The patch of ferrous iron transport protein A (from Bacillota) covered by this nanobody is part helix and part sheet, with an exposed strand edge lying beside a cluster of hydrophobic side chains.

Target: MPIVIAPPGRPLKIVRIAVDDKTRKHLENLGITLLGEVTVISSSGGSVVVKVKDGRIALDANLSAKIFVS

Starting nanobody: EVQLLESGGGLVQAGDSLRLSCAASGRSISDYNMGWFRQAPGKEREFVAAINWSGSFTYYADSVKGRFTISRDNAKNTVYLQMNSLKPEDTAIYYCAADETIPFLISMRAEDYDYWGQGTQVTVSS

The predicted pose of the binder on its target:
């Protein structure tokens, strides 16, 4: 499911990241990878705040539409 | 490489406002997401606010949302933090930081920021 509609508070697995190779590499350096774990903290206006490792990252609406979890 | 210098800190009373400035040199801040962090004595550095390179995407810590406003003026190579309705718990050293990552996200993790200022003290008395 798209991360923008994912239920908050539950650890989820990233199953698809539909971005170019440069963007994917940057996300991987932040710990946002295929089969990686993220937890949705909040979402608003298409933007999503996720917990990755021990910290939070806010994704804008454009990027949030391209990340899929299960 | 970019160098950052904060200013505008000081001693104020609860309910007052302050505006912090972060002057950048060496490189244009137009290539960076910019953030403000703060650290009280004996505590870990905590995220306050950040703004992406274009200014189109901002994010605030829950403790400051509605009271603080981050902005950037790329022509002046400067980032600002307008702090309204200050509380004693806002007392900290405030740090400006720059993140050379993609523009589609803002990290709240201090470890993701490459460049840091020296900090400016804000003290809020009751």
């Amino acid at each position: 499911m798209p991360i923008v509609i994912a239920p908050p508070g539950r650890p989820l697995k990233i199953v698809r990241i539909a971005v170019d190779d440069k963007t994917r590499k940057h996300l991987e350096n932040l710990g946002i990878t295929l089969l990686g774990e993220v937890t949705v903290i909040s979402s608003s206006g298409g933007s999503v705040v996720v917990k990755v490792k021990d910290g939070r990252i806010a994704l804008d609406a454009n990027l949030s539409a391209k990340i899929f979890v299960s | 490489e970019v160098q950052l210098l904060e200013s505008g800190g000081g001693l104020v009373q609860a309910g007052d406002s302050l505006r912090l400035s972060c002057a950048a040199s060496g490189r244009s801040i137009s290539d960076y997401n910019m953030g403000w962090f703060r650290q009280a004595p004996g505590k870990e550095r905590e995220f306050v606010a950040a703004i992406n390179w274009s200014g189109s995407f901002t994010y605030y810590a829950d403790s400051v949302k509605g009271r603080f406003t981050i902005s950037r003026d790329n022509a002046k190579n400067t980032v600002y933090l307008q702090m309204n309705s200050l509380k004693p718990e806002d007392t900290a050293i405030y740090y400006c930081a720059a993140d050379e990552t993609i523009p589609f996200l803002i990290s709240m993790r201090a470890e993701d920021y490459d460049y840091w200022g020296q900090g400016t003290q804000v003290t809020v008395s009751s």

The target's strand runs through R56, I57, A58 and L59 toward D60 in a loop, and its helices contribute H26, L30 and L63. The binder covers this surface with CDR3, joined by F57 and Y59 from CDR2. Numbering is sequential along each chain and follows no antibody scheme.

Every structure and every shift in binding here comes from computation, with nothing measured. Each round mutates the reference, the leading design at that point, and is compared with it.

## Round 1: T101S

T101S improves predicted binding. The threonine in CDR3 makes no consistent contact, while the serine just grazes target H26. Dropping a methyl group may let the loop settle closer to the helix, though so faint a touch explains little. S101 enters the reference.

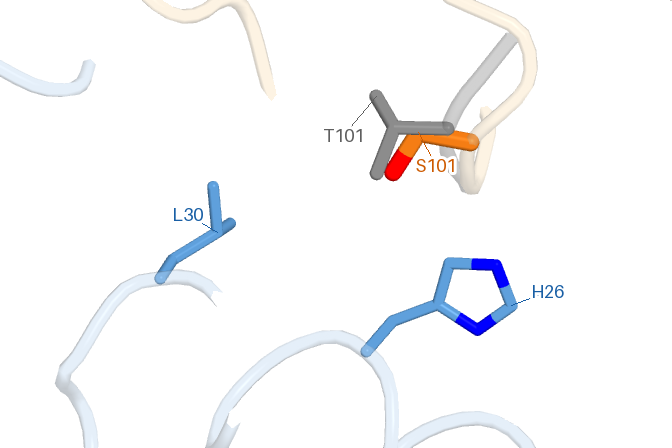
T101S beside target H26 and L30, with the old side chain gray, the new one orange and target residues blue. These views use one predicted model apiece and draw its polar contacts as dashes; only those that persist from model to model count as bonds in the text.

## Round 2: Y59V+F104H+R109A

With Y59V+F104H+R109A, predicted binding is reduced. H104 adds a hydrogen bond to target D60 and reaches N62, but V59 loses target V49, and A109 gives up the arginine's hydrogen bonds to the backbone of target L30 and V52. Binder M108 also leaves target A58. The losses plausibly outweigh the gains, and the reference stands.

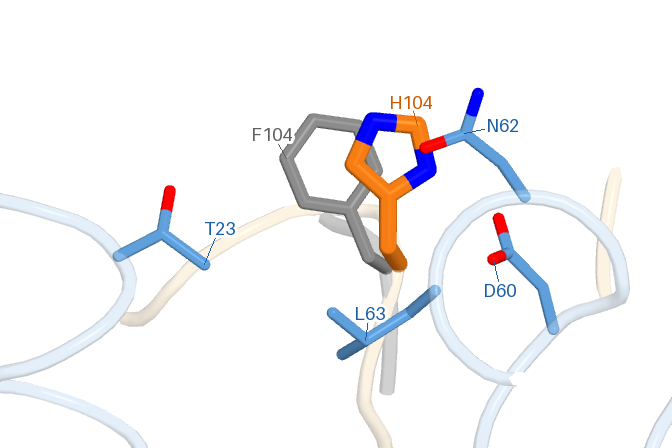
F104H with target T23, D60, N62 and L63.

## Round 3: I106A+R109H+D112K

I106A+R109H+D112K sharply reduces predicted binding, and the complex cannot be modelled reliably. In the reference, I106 bonds backbone to backbone with target A58, while R109 and D112 both meet target L30. Shrinking one side chain and altering the neighbouring charges may unsettle CDR3. None is kept.

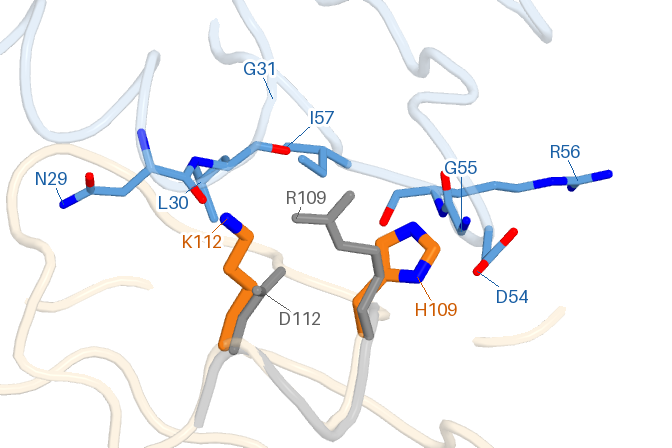
R109H and D112K, laid onto the earlier design's pose, near target L30, G55, R56 and I57.

## Round 4: S107Q+M108Y+R109H

Predicted binding falls steeply with S107Q+M108Y+R109H, again without a trustworthy placement. All sit along the target strand, where S107 skims R56 and I57, and M108 lies against target V49, R56, I57 and A58. Glutamine and a rigid tyrosine ring could crowd that edge, although R109H is shared with the previous round and may matter too. The set is dropped.

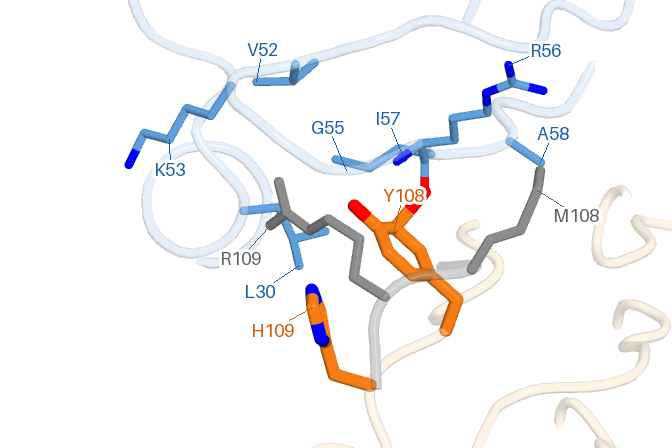
M108Y and R109H beside target V52, G55, R56, I57 and A58.

## Round 5: F104Q+M108L

F104Q+M108L gives improved predicted binding and becomes the reference. Q104 keeps the backbone hydrogen bond to target D60 and the contact with L63, and now also rests against D60. A polar amide plausibly suits that acidic neighbour better than a phenyl ring. L108 retains its backbone bond to target R56 but touches less of the sheet than methionine, so broader contact is not the explanation. The credit belongs to the pair.

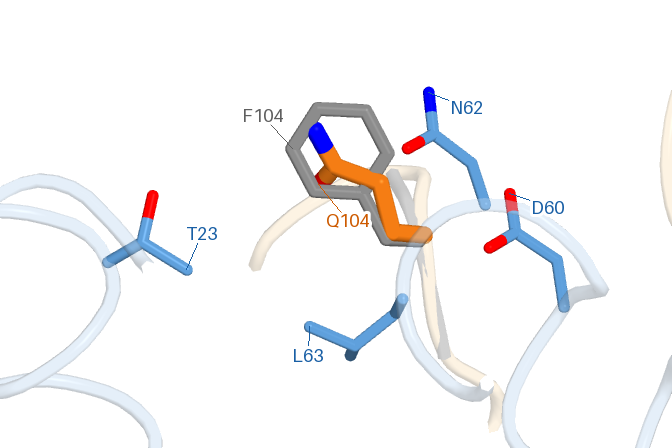
F104Q with target T23, D60, N62 and L63.

## Round 6: Q104E+L105I+I106V

Q104E+L105I+I106V brings a large reduction in predicted binding and is discarded. The backbone bonds to target D60 and A58 survive, but E104 puts a negative charge beside D60. Binder L105 had nestled among target L30, I57, L59 and L63, whereas isoleucine trades I57 for L27. Charge repulsion and a poorer fit are both plausible causes.

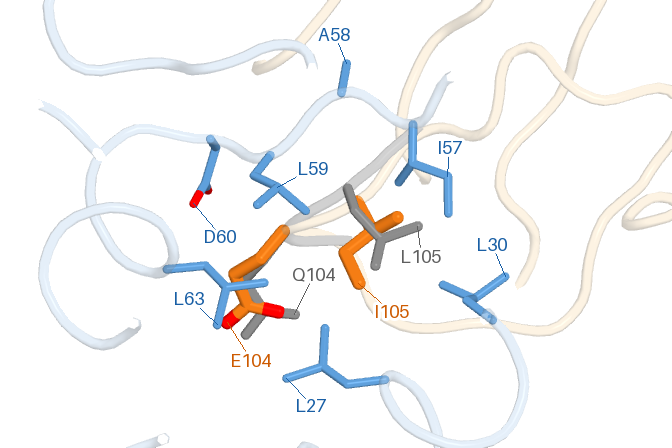
L105I and Q104E among target L27, L30, I57, L59, D60 and L63.

## Round 7: D112E

D112E alone greatly reduces predicted binding. The charge is the same, but the longer side chain only brushes target L30, where aspartate sat against it. Binder R109 also loses its hydrogen bonds to the target backbone and its contact with target G55. This suggests that aspartate helps arrange this end of CDR3, and D112 stays.

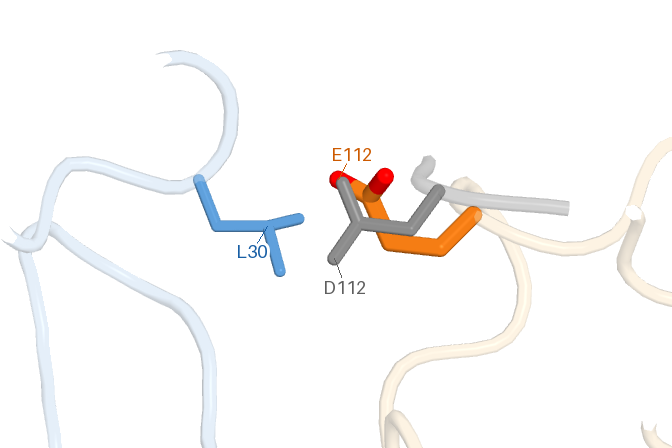
D112E next to target L30.

## Round 8: F57Y+R109K

Under F57Y+R109K, predicted binding is much reduced and the binder's position becomes uncertain. F57 in CDR2 had covered target S47, A58, L59 and D60, and tyrosine adds a hydroxyl that needs room and a partner. Lysine preserves the charge at 109 but lacks arginine's broad, flat tip. Either could be responsible, and neither is retained.

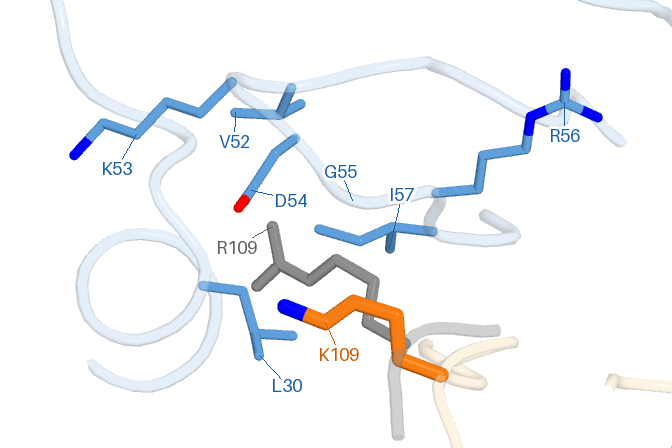
R109K near target L30, V52, G55, R56 and I57.

## Round 9: L105G+R109K

L105G+R109K also cuts predicted binding heavily, leaving no dependable model of the complex. Glycine removes the side chain that filled the target's hydrophobic cluster and makes the loop more flexible. That is a likely cost, but it cannot be separated from the lysine's effect. The reference is unchanged.

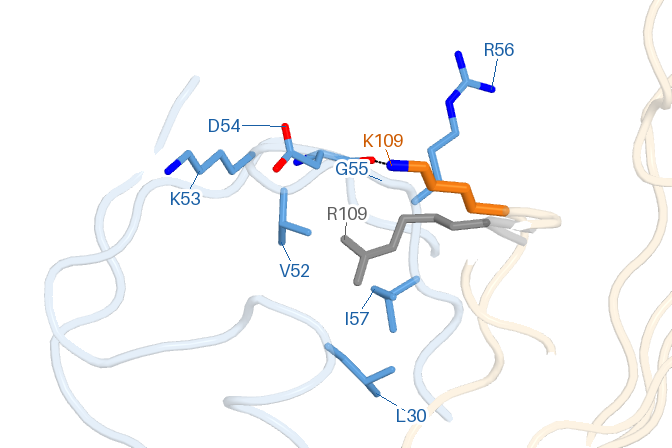
R109K with target L30 and the stretch from V52 to I57.

## Round 10: I102V

Predicted binding is reduced by I102V. Both side chains lean on target H26, so the contacts show no clear cause. Valine is a carbon shorter and may cover less of the histidine ring. I102 remains.

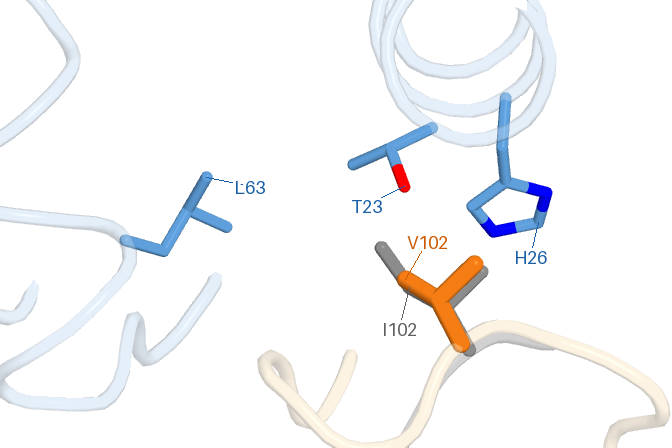
I102V with target T23, H26 and L63.

## Round 11: L105M

L105M leaves predicted binding far lower. Methionine still meets target L30, I57 and L63, but exchanges L59 for L27. Binder R109 meanwhile loses its hydrogen bonds to the target backbone and its contact with target I57. The cluster seems to need leucine's branched shape as well as its hydrophobicity, so leucine stays.

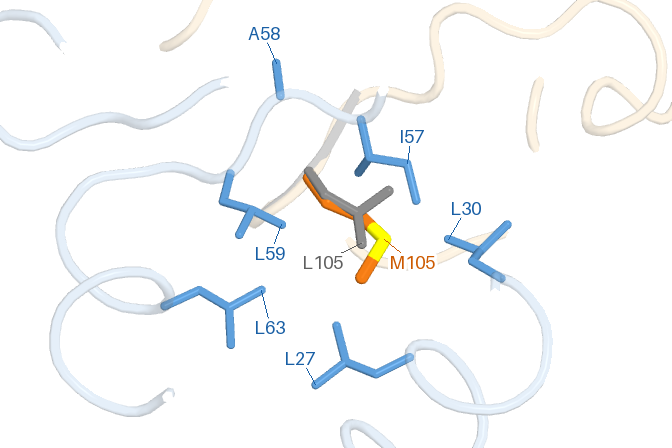
L105M among target L27, L30, I57, A58, L59 and L63.

## Round 12: F57Y+E100D+S101R

F57Y+E100D+S101R reduces predicted binding by a wide margin. Y57 keeps target S47 and D60 but slips off A58 and L59, while D100 and R101 lose their predecessors' light touch on target H26. A new hydrogen bond from binder Y59 to target S47 apparently cannot offset the looser coverage. All are left behind.

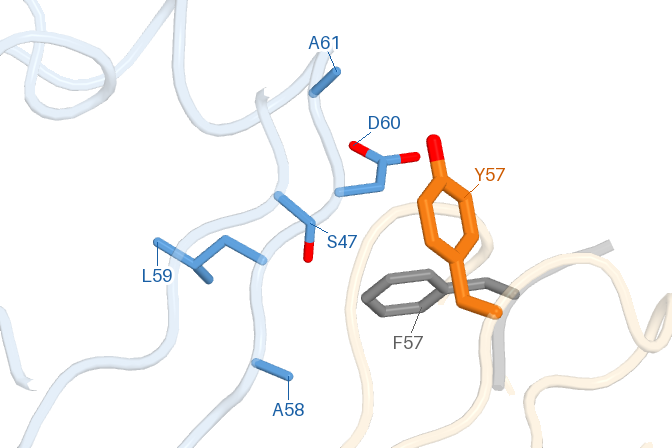
F57Y beside target S47, A58, L59, D60 and A61.

## Round 13: Q104K+L105R

The pair Q104K+L105R strongly reduces predicted binding, and no convincing bound arrangement emerges. Lysine might be expected to complement target D60, but arginine brings a charge to the position facing the target's leucines and isoleucine. Burying that charge is probably costly. Neither mutation is adopted.

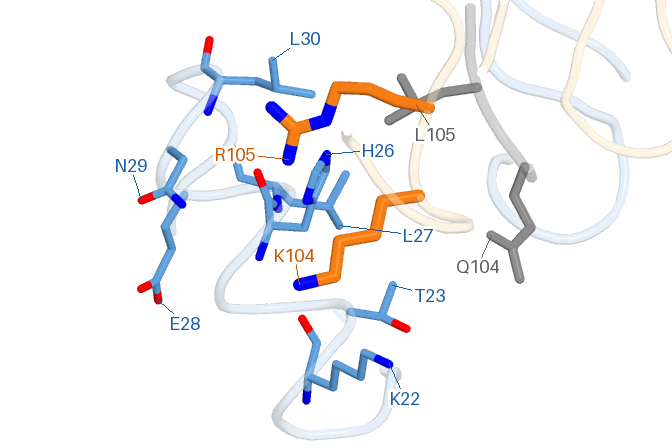
L105R and Q104K, laid onto the earlier design's pose, near target T23, H26, L27 and L30.

## Round 14: E100K+S107N+R109M

With E100K+S107N+R109M, predicted binding is improved. K100 grazes target H26 as glutamate did, and N107 adds a faint touch on target L30. M109 gives up arginine's hydrogen bonds but still lies along target G55 and R56. Binder L108 gains target I57, while binder D112 leaves target L30.

A neutral chain may sit more comfortably beside the positive R56 of the target, though no mutation here is tested alone. The arginine's bonds are evidently dispensable in this setting. The trio joins the reference, in which S101 hydrogen bonds to target H26.

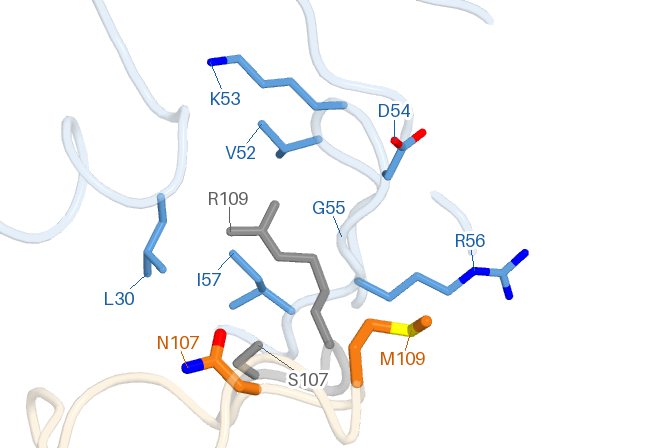
R109M and S107N near target L30, G55, R56 and I57.

## Round 15: Y59F+S101A+L108Q

Y59F+S101A+L108Q produces a steep drop in predicted binding. F59 keeps tyrosine's contacts with target V49 and A58. However, A101 has no hydroxyl to bond with target H26, and the polar Q108 loses target I57 while retaining its backbone bond to R56. Those losses offer a likely explanation, and the reference holds.

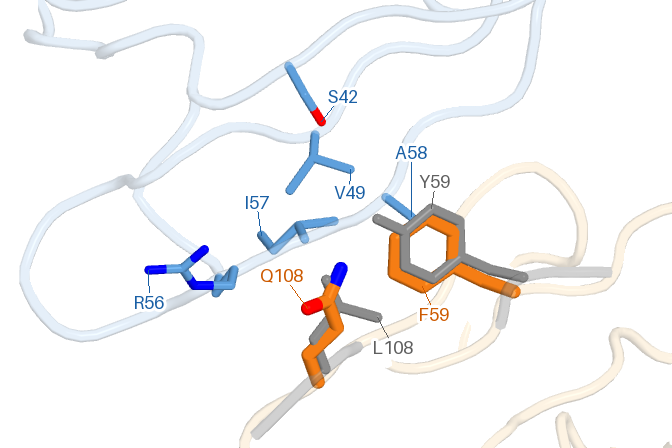
L108Q and Y59F with target S42, V49, R56, I57 and A58.

## Round 16: L105K

On its own, L105K greatly reduces predicted binding. Lysine still touches target L30 and I57 but no longer reaches L59 or L63. Its charged tip presumably avoids the hydrophobic cluster and leaves it partly unfilled. L105 is kept.

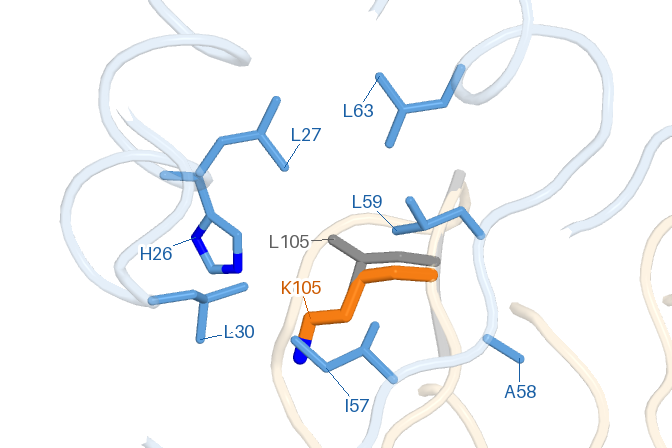
L105K among target H26, L27, L30, I57, A58, L59 and L63.

## Round 17: I102T+L108I

Predicted binding is far weaker with I102T+L108I. Both new residues keep their predecessors' partners, but binder S101 loses its hydrogen bond to target H26. Threonine, smaller and more polar, may support that histidine contact poorly. The contacts reveal no cost for I108, though one remains possible. The pair is set aside.

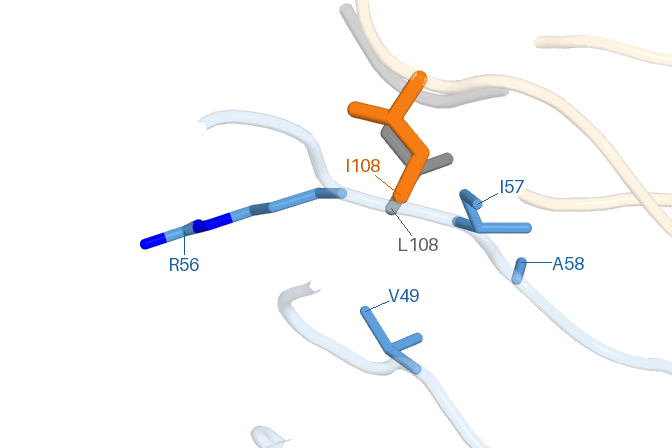
L108I beside target V49, R56, I57 and A58.

## Round 18: F57Y+I102T+M109R

F57Y+I102T+M109R substantially reduces predicted binding, despite new hydrogen bonds. Y57 bonds to target S47 and the backbone of target L59, and R109 bonds to the backbone of target D54. T102 still touches target H26, but the bond from binder S101 disappears again, which casts suspicion on the threonine without isolating it. The reference stays.

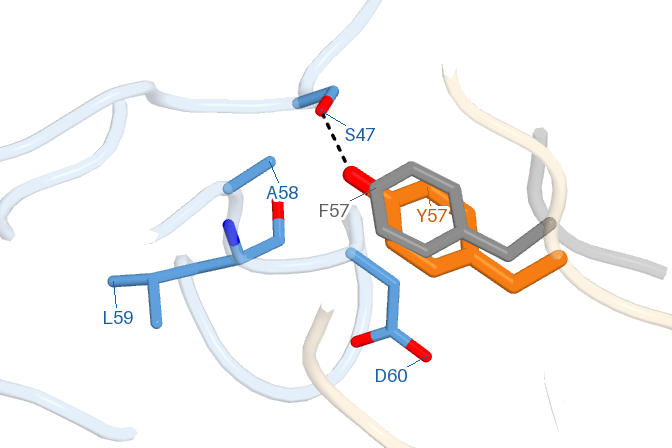
F57Y with target S47, A58, L59 and D60.

## What the target wants

The best design comes from round 14 and carries E100K+T101S+F104Q+S107N+M108L+R109M. Its predicted binding is much improved over the start, and its interface is modelled with confidence.

Final nanobody: EVQLLESGGGLVQAGDSLRLSCAASGRSISDYNMGWFRQAPGKEREFVAAINWSGSFTYYADSVKGRFTISRDNAKNTVYLQMNSLKPEDTAIYYCAADKSIPQLINLMAEDYDYWGQGTQVTVSS

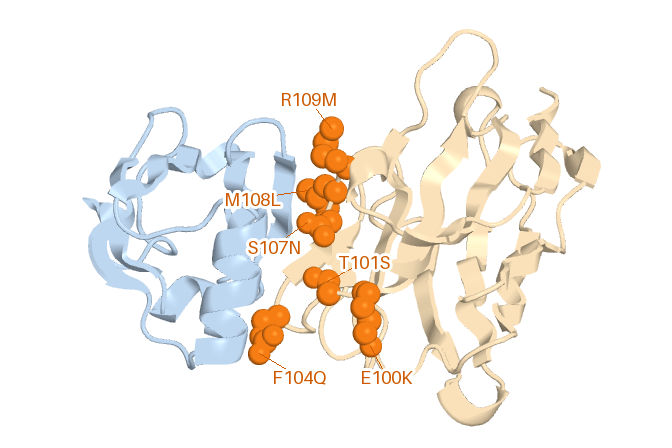
The whole final complex, with the target pale blue, the binder pale orange and side chains that differ from the start as orange spheres.

The predictions favor a CDR3 that runs along the target's strand edge, with the backbones of binder Q104, I106 and L108 bonded to target D60, A58 and R56. At the centre, binder 105 needs leucine to fit among target L30, I57, L59 and L63. Methionine and lysine each do much worse there on their own.

Against target H26, the predictions favor a small hydrogen-bonding serine at binder 101 and a full-sized isoleucine at 102. Neutral glutamine at 104, leucine at 108 and methionine at 109 suit the strand and its flanks, although each arrived alongside other mutations. In CDR2, F57 and Y59 provide aromatic cover for the target's sheet, and no variant that changes them comes out ahead.

The changes to avoid, by these predictions, are charge or a different shape at binder 105, a smaller side chain at 102, glutamate in place of D112 and probably a negative charge facing target D60. Extra hydrogen bonds alone are a poor guide on this surface, where close hydrophobic fit appears to matter more.